# Designing a minibinder against a GNAT family protein

Target, a GNAT family protein: MKIFKEDQPDILTVSKRIRLIKFREIIPEAFAWYQDRETLRLVDGPDRRPYDRETLSRMYRVLGKMGELYYIEYQAADHFYPIGDVTLALHDLPIVIGDPACRGKGIGSQVINALVERATRQGLKHLYVREIYDYNIASQKLFLKYGFRREGKTKLGHAYHLVISS

Starting binder: VNLRKEDKKFQKYIAKKYGEEIADKFPLQYGKNFRDEIEKNPDPDEEEEKEILRKAMEKTEEQIKKYLEEKRQ

Predicted structure:
Amino acid sequence: MKIFKEDQPDILTVSKRIRLIKFREIIPEAFAWYQDRETLRLVDGPDRRPYDRETLSRMYRVLGKMGELYYIEYQAADHFYPIGDVTLALHDLPIVIGDPACRGKGIGSQVINALVERATRQGLKHLYVREIYDYNIASQKLFLKYGFRREGKTKLGHAYHLVISS
Amino acid sequence: VNLRKEDKKFQKYIAKKYGEEIADKFPLQYGKNFRDEIEKNPDPDEEEEKEILRKAMEKTEEQIKKYLEEKRQ
């Protein structure tokens, strides 16, 4: 489903080395990201099993219906590589940096900043994160850095909310 | 279906009926109700998309009414 009057761009530039690519199909790298138990613990909760292909397909169908679903690409040397996914939705902003080598490098922060800028240009006044687990300190720090604030308790953590100044 | 357009209409309806404070408190709950309906039918046709939105809005309004009833007690 569409969230803005303007169509989702095929490519959204984030920075010199980071871009977002409109999701069109499941790539092999995406399946690999959802085999890692620590990744799943951080983004899906404790005790999650590696995704089978139907589970992965269903997740991406849901995310694509909620909003603008992108792959995150990072440039090493001369080529961009897919390293994760992110969804800009009216009531959530799920982000997964699936390549562990790309964590802790400020990539997630740059992606979130770019999507906040897009949402601002499109006239949104609010952005939300449905749940960040209390044990996911890195994600909490990422969203707090860009002005999101805790807004309510969830089962395993808190929701977050950004008020976008005009 | 344009989700932002429908979201604005619902937000305006809630604000008019229940006030701005209530309208500001329930967007996350509406988003959760919407996701729950999508998860039941993740590949809806156009009519099913309208029904998903109707169910999410209906559930959210039920939750608003319950919240207001509990607040008065």

Every structure and effect reported here comes from a computed prediction of the interface, and none was measured.

## Helix 1 and the far end of helix 2

Trial 1, I38T/E39F, gave a far poorer predicted binder than the starting design. In binder helix 2, I38 had rested against target V62 and K65, while E39 lay on V62 and made a backbone hydrogen bond with target R58. The variant could not be placed reliably on the target. Either the more polar threonine or the bulky phenylalanine may have been responsible.

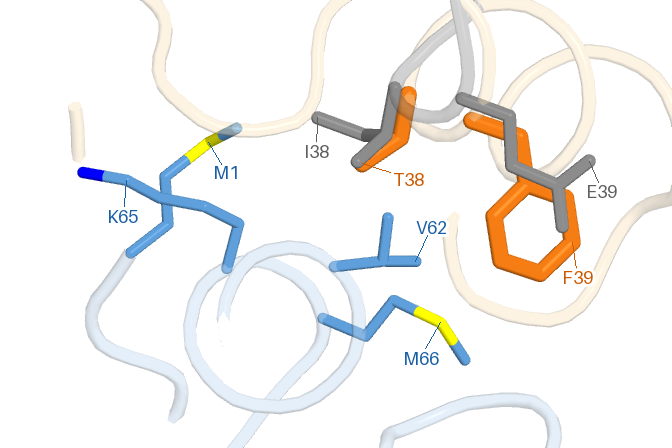
I38T/E39F overlaid on the earlier pose near target M1, V62, K65 and M66, with old side chains in gray, new ones in orange and target residues in blue. In every panel, a dashed line is a polar contact in that particular model; the description keeps to bonds found in a majority of the models.

In trial 2, R4Y/D43E made the design a poorer predicted binder. R4, in binder helix 1, had hydrogen-bonded to the backbone of target Q122 and G123; tyrosine lost those bonds and leaned on target I3 and L124. In the loop after helix 2, E43 reached target R61 and formed a salt bridge. The lost hydrogen bonds may have outweighed that gain, though neither mutation was tested alone.

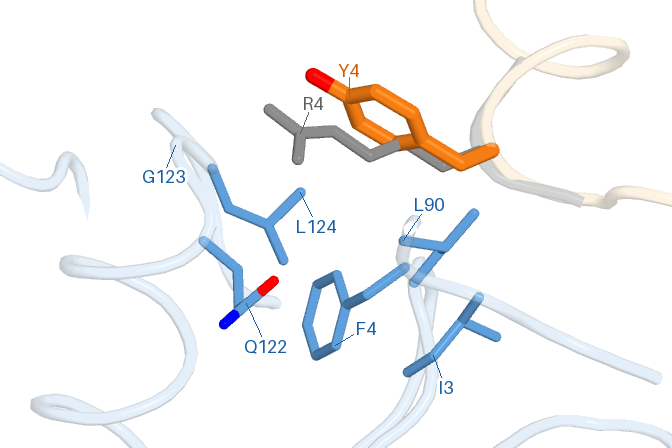
R4Y with target I3, F4, L90, Q122, G123 and L124.

K40E, in trial 3, produced a better predicted binder and became the running best. This helix 2 position only grazed target R58 before and after, so direct contacts did not explain the gain. Replacing a positive charge with a negative one plausibly suited a target helix bearing R58, R61 and K65.

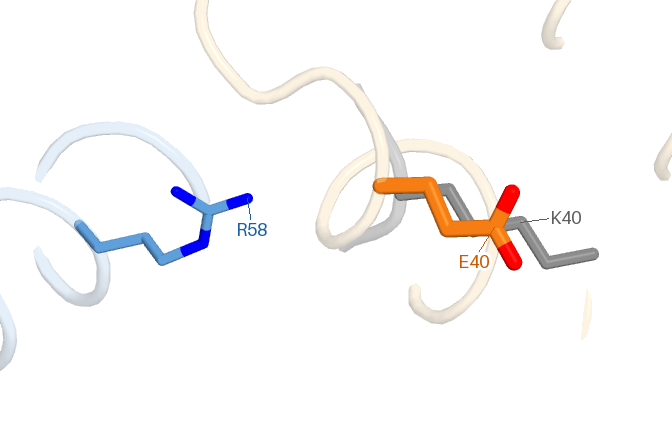
K40E beside target R58.

Trial 4 combined D7T/P42D and was a far poorer predicted binder than the running best. Binder D7, in helix 1, had touched target L90 and hydrogen-bonded to H91, and the loop residue P42 had lain against target R58 and R61. No dependable model of the complex emerged to show which change mattered.

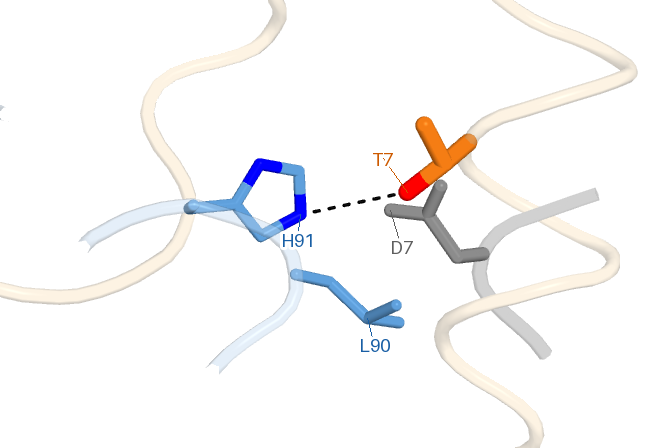
D7T beside target L90 and H91.

Trial 5 tested P42D alone, and it too was a far poorer predicted binder. The binder's placement was again uncertain, so this mutation was enough to account for the previous result. Aspartate might seem a natural partner for target R58 and R61, but proline's ring probably supplied a packing surface and a rigid loop that charge could not replace.

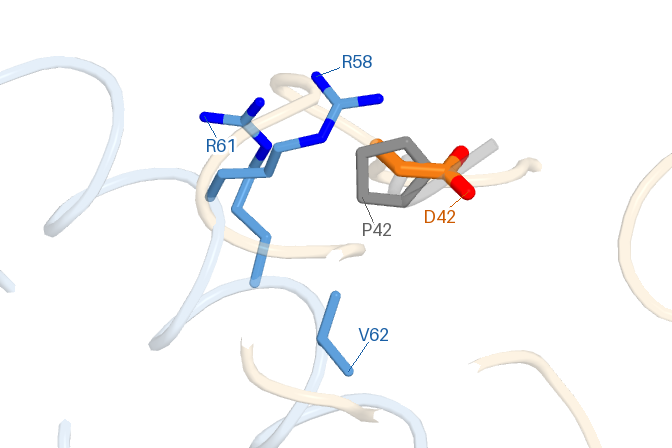
P42D overlaid on the earlier pose near target R58, R61 and V62.

With R4Q, trial 6 yielded a better predicted binder, which took over as the running best. Glutamine kept the hydrogen bond to the backbone of target Q122 and stayed against L124. It gave up target G123, but gained contact with F4 and a main-chain hydrogen bond with I3. Elsewhere, binder R35 formed a salt bridge with target D92, and binder I38 reached target M1. A shorter, neutral hydrogen-bond donor seemingly let helix 1 settle closer to the target's N-terminus.

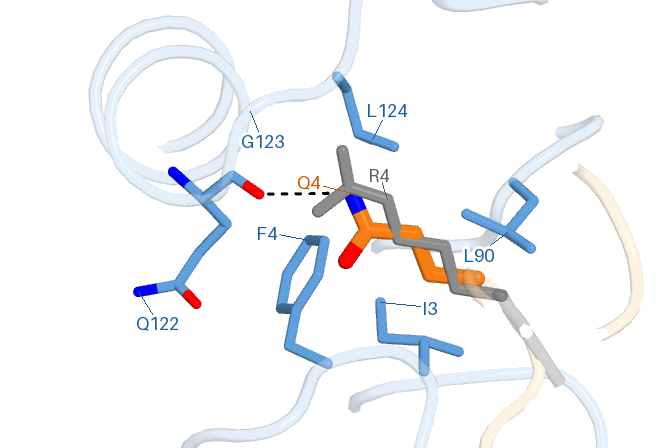
R4Q with target I3, F4, L90, Q122, G123 and L124.

## The middle of helix 2 and the N-terminal end

Trial 7, F34L/R35I, resulted in a poorer predicted binder. Binder F34 had covered target M1 and M66, whereas the smaller leucine only brushed target H91. Isoleucine at 35 kept arginine's contacts with target M66 and R130 but could not pair with D92. Binder P42 picked up target V62, and binder Q4 lost target F4. Both mutated positions gave something up, and this trial could not separate their effects.

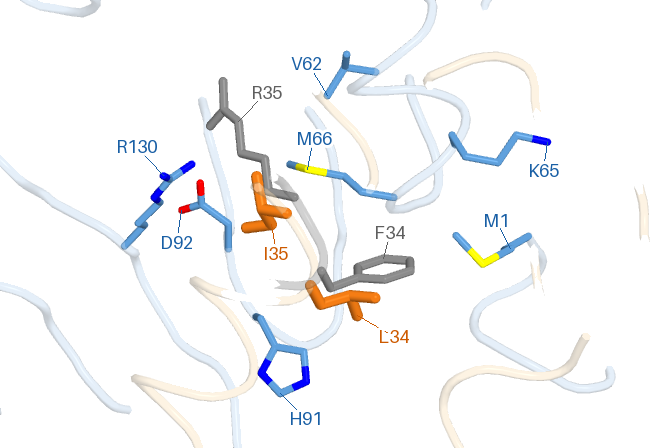
F34L/R35I among target M1, V62, K65, M66, H91, D92 and R130.

A far poorer predicted binder came from N2K in trial 8. Binder N2, just ahead of helix 1, had made only glancing contact with target K2, I3, F4 and K5, yet the variant had no trustworthy docked position. Such light contacts explained little. The new lysine may have been repelled by the target's lysines, or asparagine may have helped cap the start of the helix.

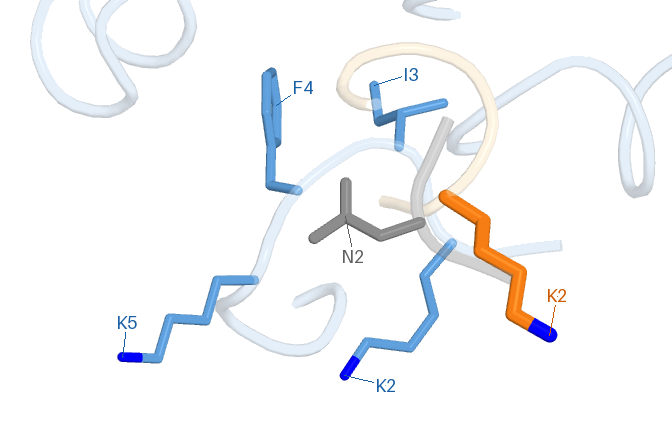
N2K overlaid on the earlier pose near target K2, I3, F4 and K5.

Trial 9 returned to P42D, now with R4Q in place, and again gave a far poorer predicted binder. The proline had been resting on target R58, and with aspartate the complex could not be modelled with confidence. The gain at helix 1 evidently did not compensate for this change in the loop.

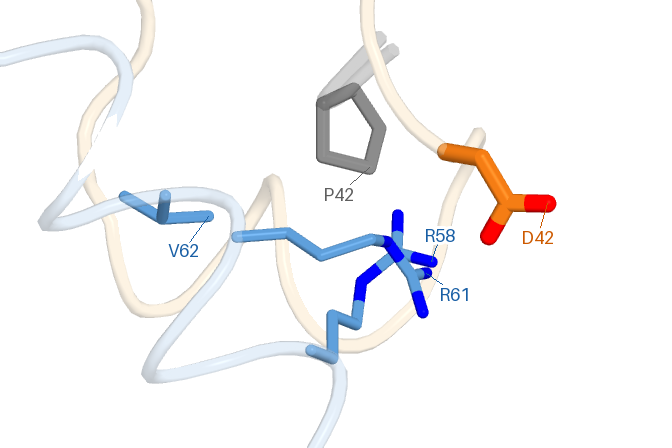
P42D near target R58, R61 and V62, superposed on the earlier design's pose.

In trial 10, L3F/D7A was a far poorer predicted binder. Binder L3 had nestled against target M1, K2 and I3, with a main-chain hydrogen bond to K2, while binder D7 had engaged target L90 and H91. The variant found no clear position on the target. Phenylalanine may have crowded the target's N-terminus, or alanine may have been too small to reach L90 and H91.

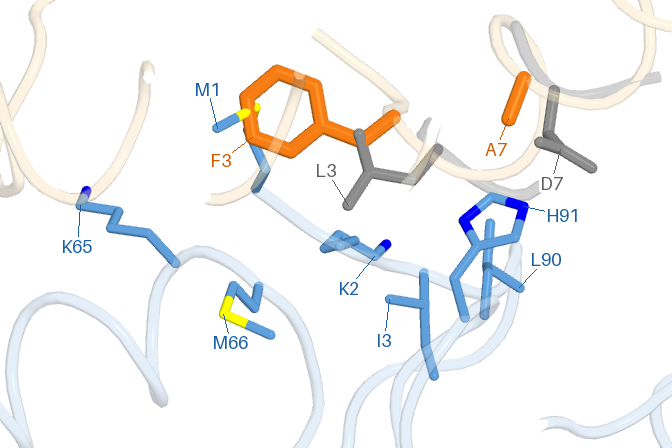
L3F/D7A overlaid on the earlier pose near target M1, K2, I3, K65, M66, L90 and H91.

Q4E made trial 11 a poorer predicted binder. Glutamate preserved the main-chain bond with target I3 and the contact with L124, but lost F4 and the hydrogen bond to the Q122 backbone. It has nearly the shape of glutamine, yet cannot donate a hydrogen bond to a backbone carbonyl. That bond was also missing with tyrosine and present with arginine, which suggested that position 4 needed a well-placed donor.

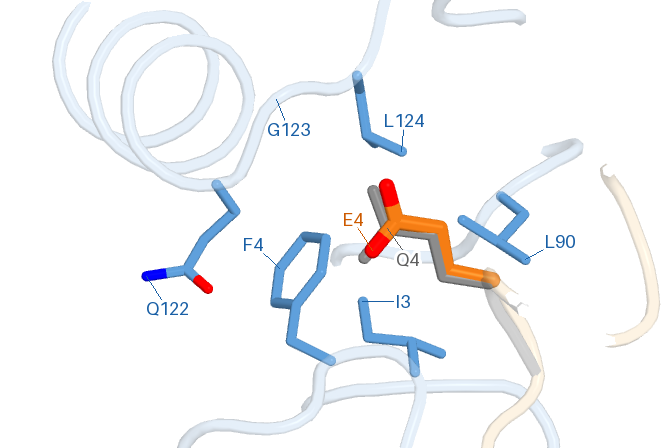
Q4E with target I3, F4, L90, Q122, G123 and L124.

Trial 12 introduced R35D, and the result was a far poorer predicted binder, with no reliable placement. Binder R35 had stretched along target M66 and R130 and paired with D92. Aspartate removed the like charge near R130, but it probably created a repulsion with D92 and was too short to pack as arginine had.

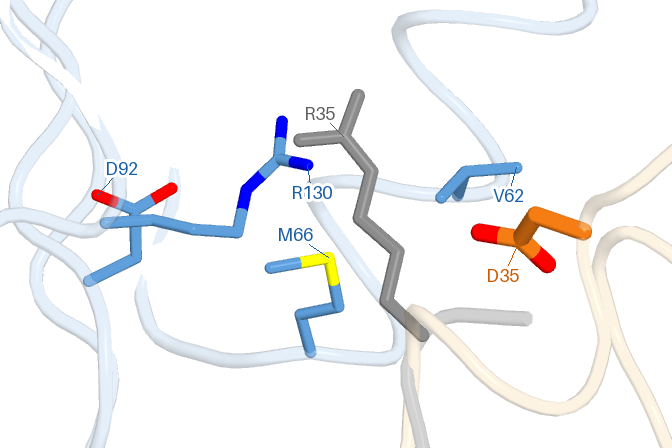
R35D overlaid on the earlier pose near target V62, M66, D92 and R130.

## Along helix 2 and across to helix 1

L28F, in trial 13, left the design a far poorer predicted binder. Leucine, early in binder helix 2, had sat on target strand residues Y128 and E151. Phenylalanine kept both and added target R130 and A159, while binder P27 gained a backbone hydrogen bond with target H91. These added contacts did not explain the drop, although the larger ring may have been an awkward fit against the strands.

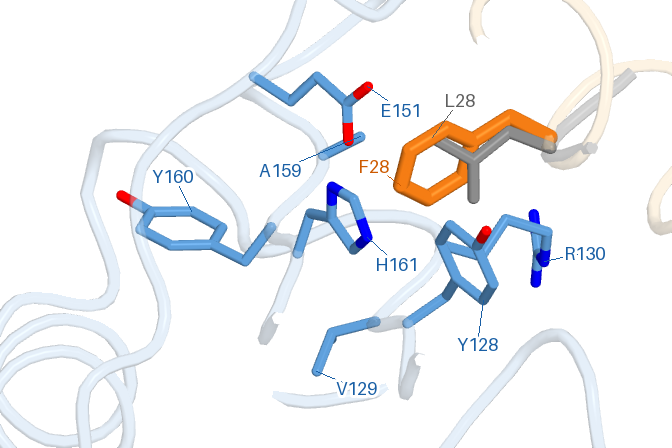
L28F against target Y128, V129, R130, E151, A159, Y160 and H161.

Trial 14 isolated R35I, which was a far poorer predicted binder. Isoleucine still touched target M66 and R130, but the salt bridge with D92 was gone. Farther off, binder L3 lost its packing against target K2, and binder Q4 its contact with target F4. Hydrophobic contact alone appeared insufficient at position 35. The drop was larger than with F34L/R35I, so that earlier result could not be taken as evidence against F34L.

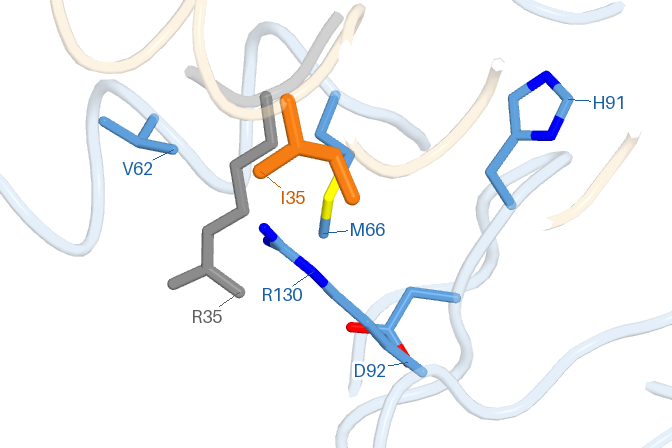
R35I with target V62, M66, H91, D92 and R130.

The pair D7Y/I38L in trial 15 gave a better predicted binder and was carried forward as the running best. Tyrosine traded aspartate's hydrogen bond with target H91 for packing against both L90 and H91. Leucine at 38 stayed on target V62, K65 and M66 but let go of M1. In binder helix 3, I52 now touched target M1 and E49 hydrogen-bonded to its backbone. A broader surface at 7 or a better fit at 38 could have helped, and neither mutation can be credited alone.

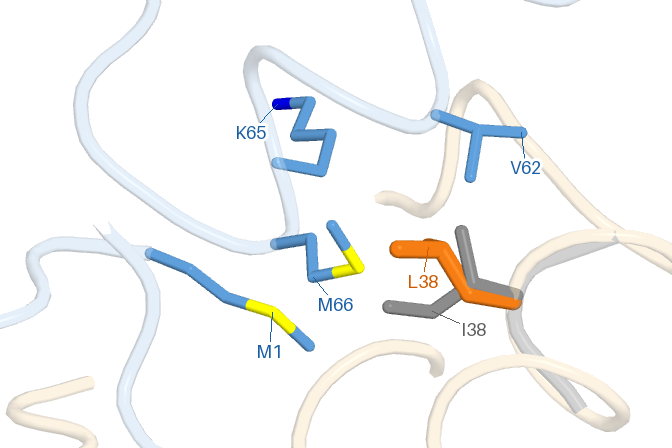
I38L with target M1, V62, K65 and M66.

Trial 16, R35K, was about as good a predicted binder as the running best, so arginine stayed. Lysine lacked the salt bridge with target D92 but lay along V62, M66 and R130, and binder G31 gained a backbone hydrogen bond with target R130. The salt bridge itself therefore seemed dispensable. Arginine and lysine, unlike isoleucine and aspartate, both offer a long, flexible chain with a positive tip, which may be what suited this site.

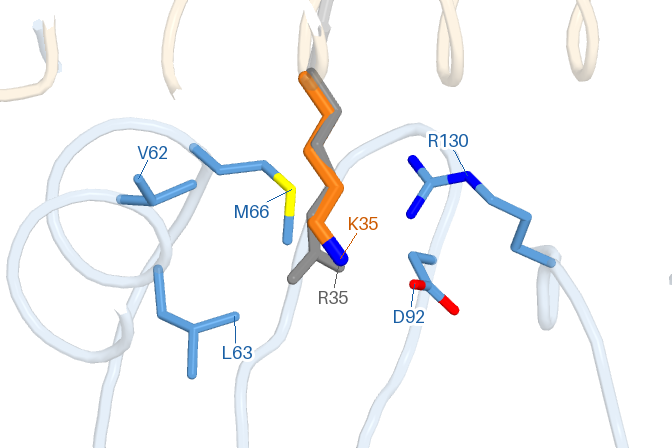
R35K with target V62, L63, M66, D92 and R130.

## The binder's loops

With D43S, trial 17 was neither a clearly better nor a clearly poorer predicted binder, and the mutation was not kept. Binder D43 had by then formed a salt bridge with target R61, which serine scarcely reached. Binder I52 also lost contact with target M1. The loop's salt bridge apparently contributed little, as is common for charge pairs exposed to water.

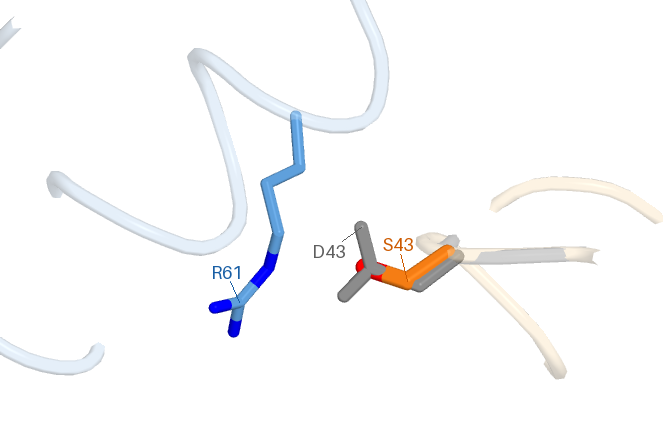
D43S beside target R61.

Trial 18 paired V1D/P42E and produced a far poorer predicted binder. Aspartate at the binder's N-terminus kept the main-chain bond with target K2 but lost valine's packing on M1. Glutamate at 42 made no stable contact where proline had met target R58 and R61. The binder shifted: its Y30, F34 and L38 made new contacts with target H91, L63 and R58, respectively, while its L3 came away from target K2 and I3. The result echoed P42D, though V1D may have contributed.

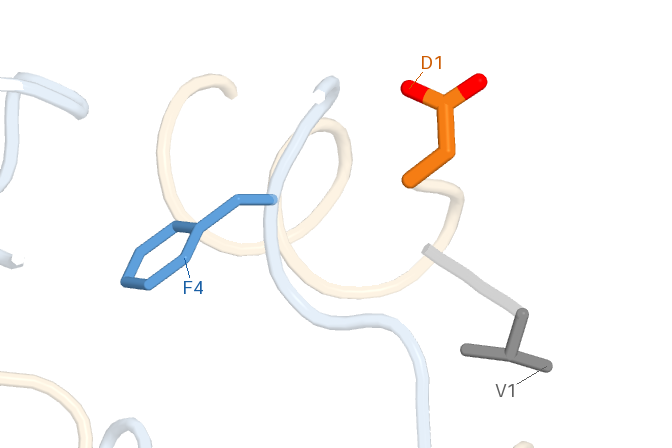
V1D near target F4, with the old binder superposed on the new pose.

## The resulting design

The overall best was the design from trial 15, carrying R4Q/D7Y/I38L/K40E. It was a far better predicted binder than the start, with a confidently modelled interface.

Final binder: VNLQKEYKKFQKYIAKKYGEEIADKFPLQYGKNFRDELEENPDPDEEEEKEILRKAMEKTEEQIKKYLEEKRQ

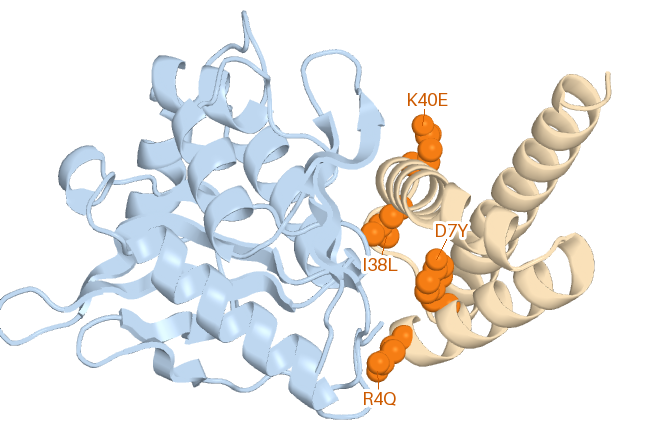
The whole final complex, with the target in pale blue, the binder in pale orange and side chains that differ from the start as orange spheres.

## What this target wants from a binder

At the target's N-terminus, the predictions favored main-chain pairing from binder positions 1, 3 and 4, with V1 and L3 packed against target M1. Position 4 did best with glutamine, a neutral donor for the backbone of target Q122. Tyrosine at 7, against target L90 and H91, was favored together with leucine at 38.

Along binder helix 2, the best model placed F34 and L38 on the hydrophobic surface formed by target M1, V62 and M66, with helix 3 also meeting M1. Leucine was preferred over phenylalanine at 28, against target Y128. Position 35 favored a long, positive side chain, either arginine or lysine. Near target R58, the predictions preferred glutamate to lysine at 40 and proline at 42, while 43 accepted aspartate or serine.

The predictions argued against lysine at 2, glutamate at 4, isoleucine or aspartate at 35, and an acidic residue in place of P42. They also disfavored I38T/E39F, L3F/D7A and R4Y/D43E as pairs. Neither an extra contact nor an opposite charge near a target arginine was enough on its own to ensure a better predicted binder.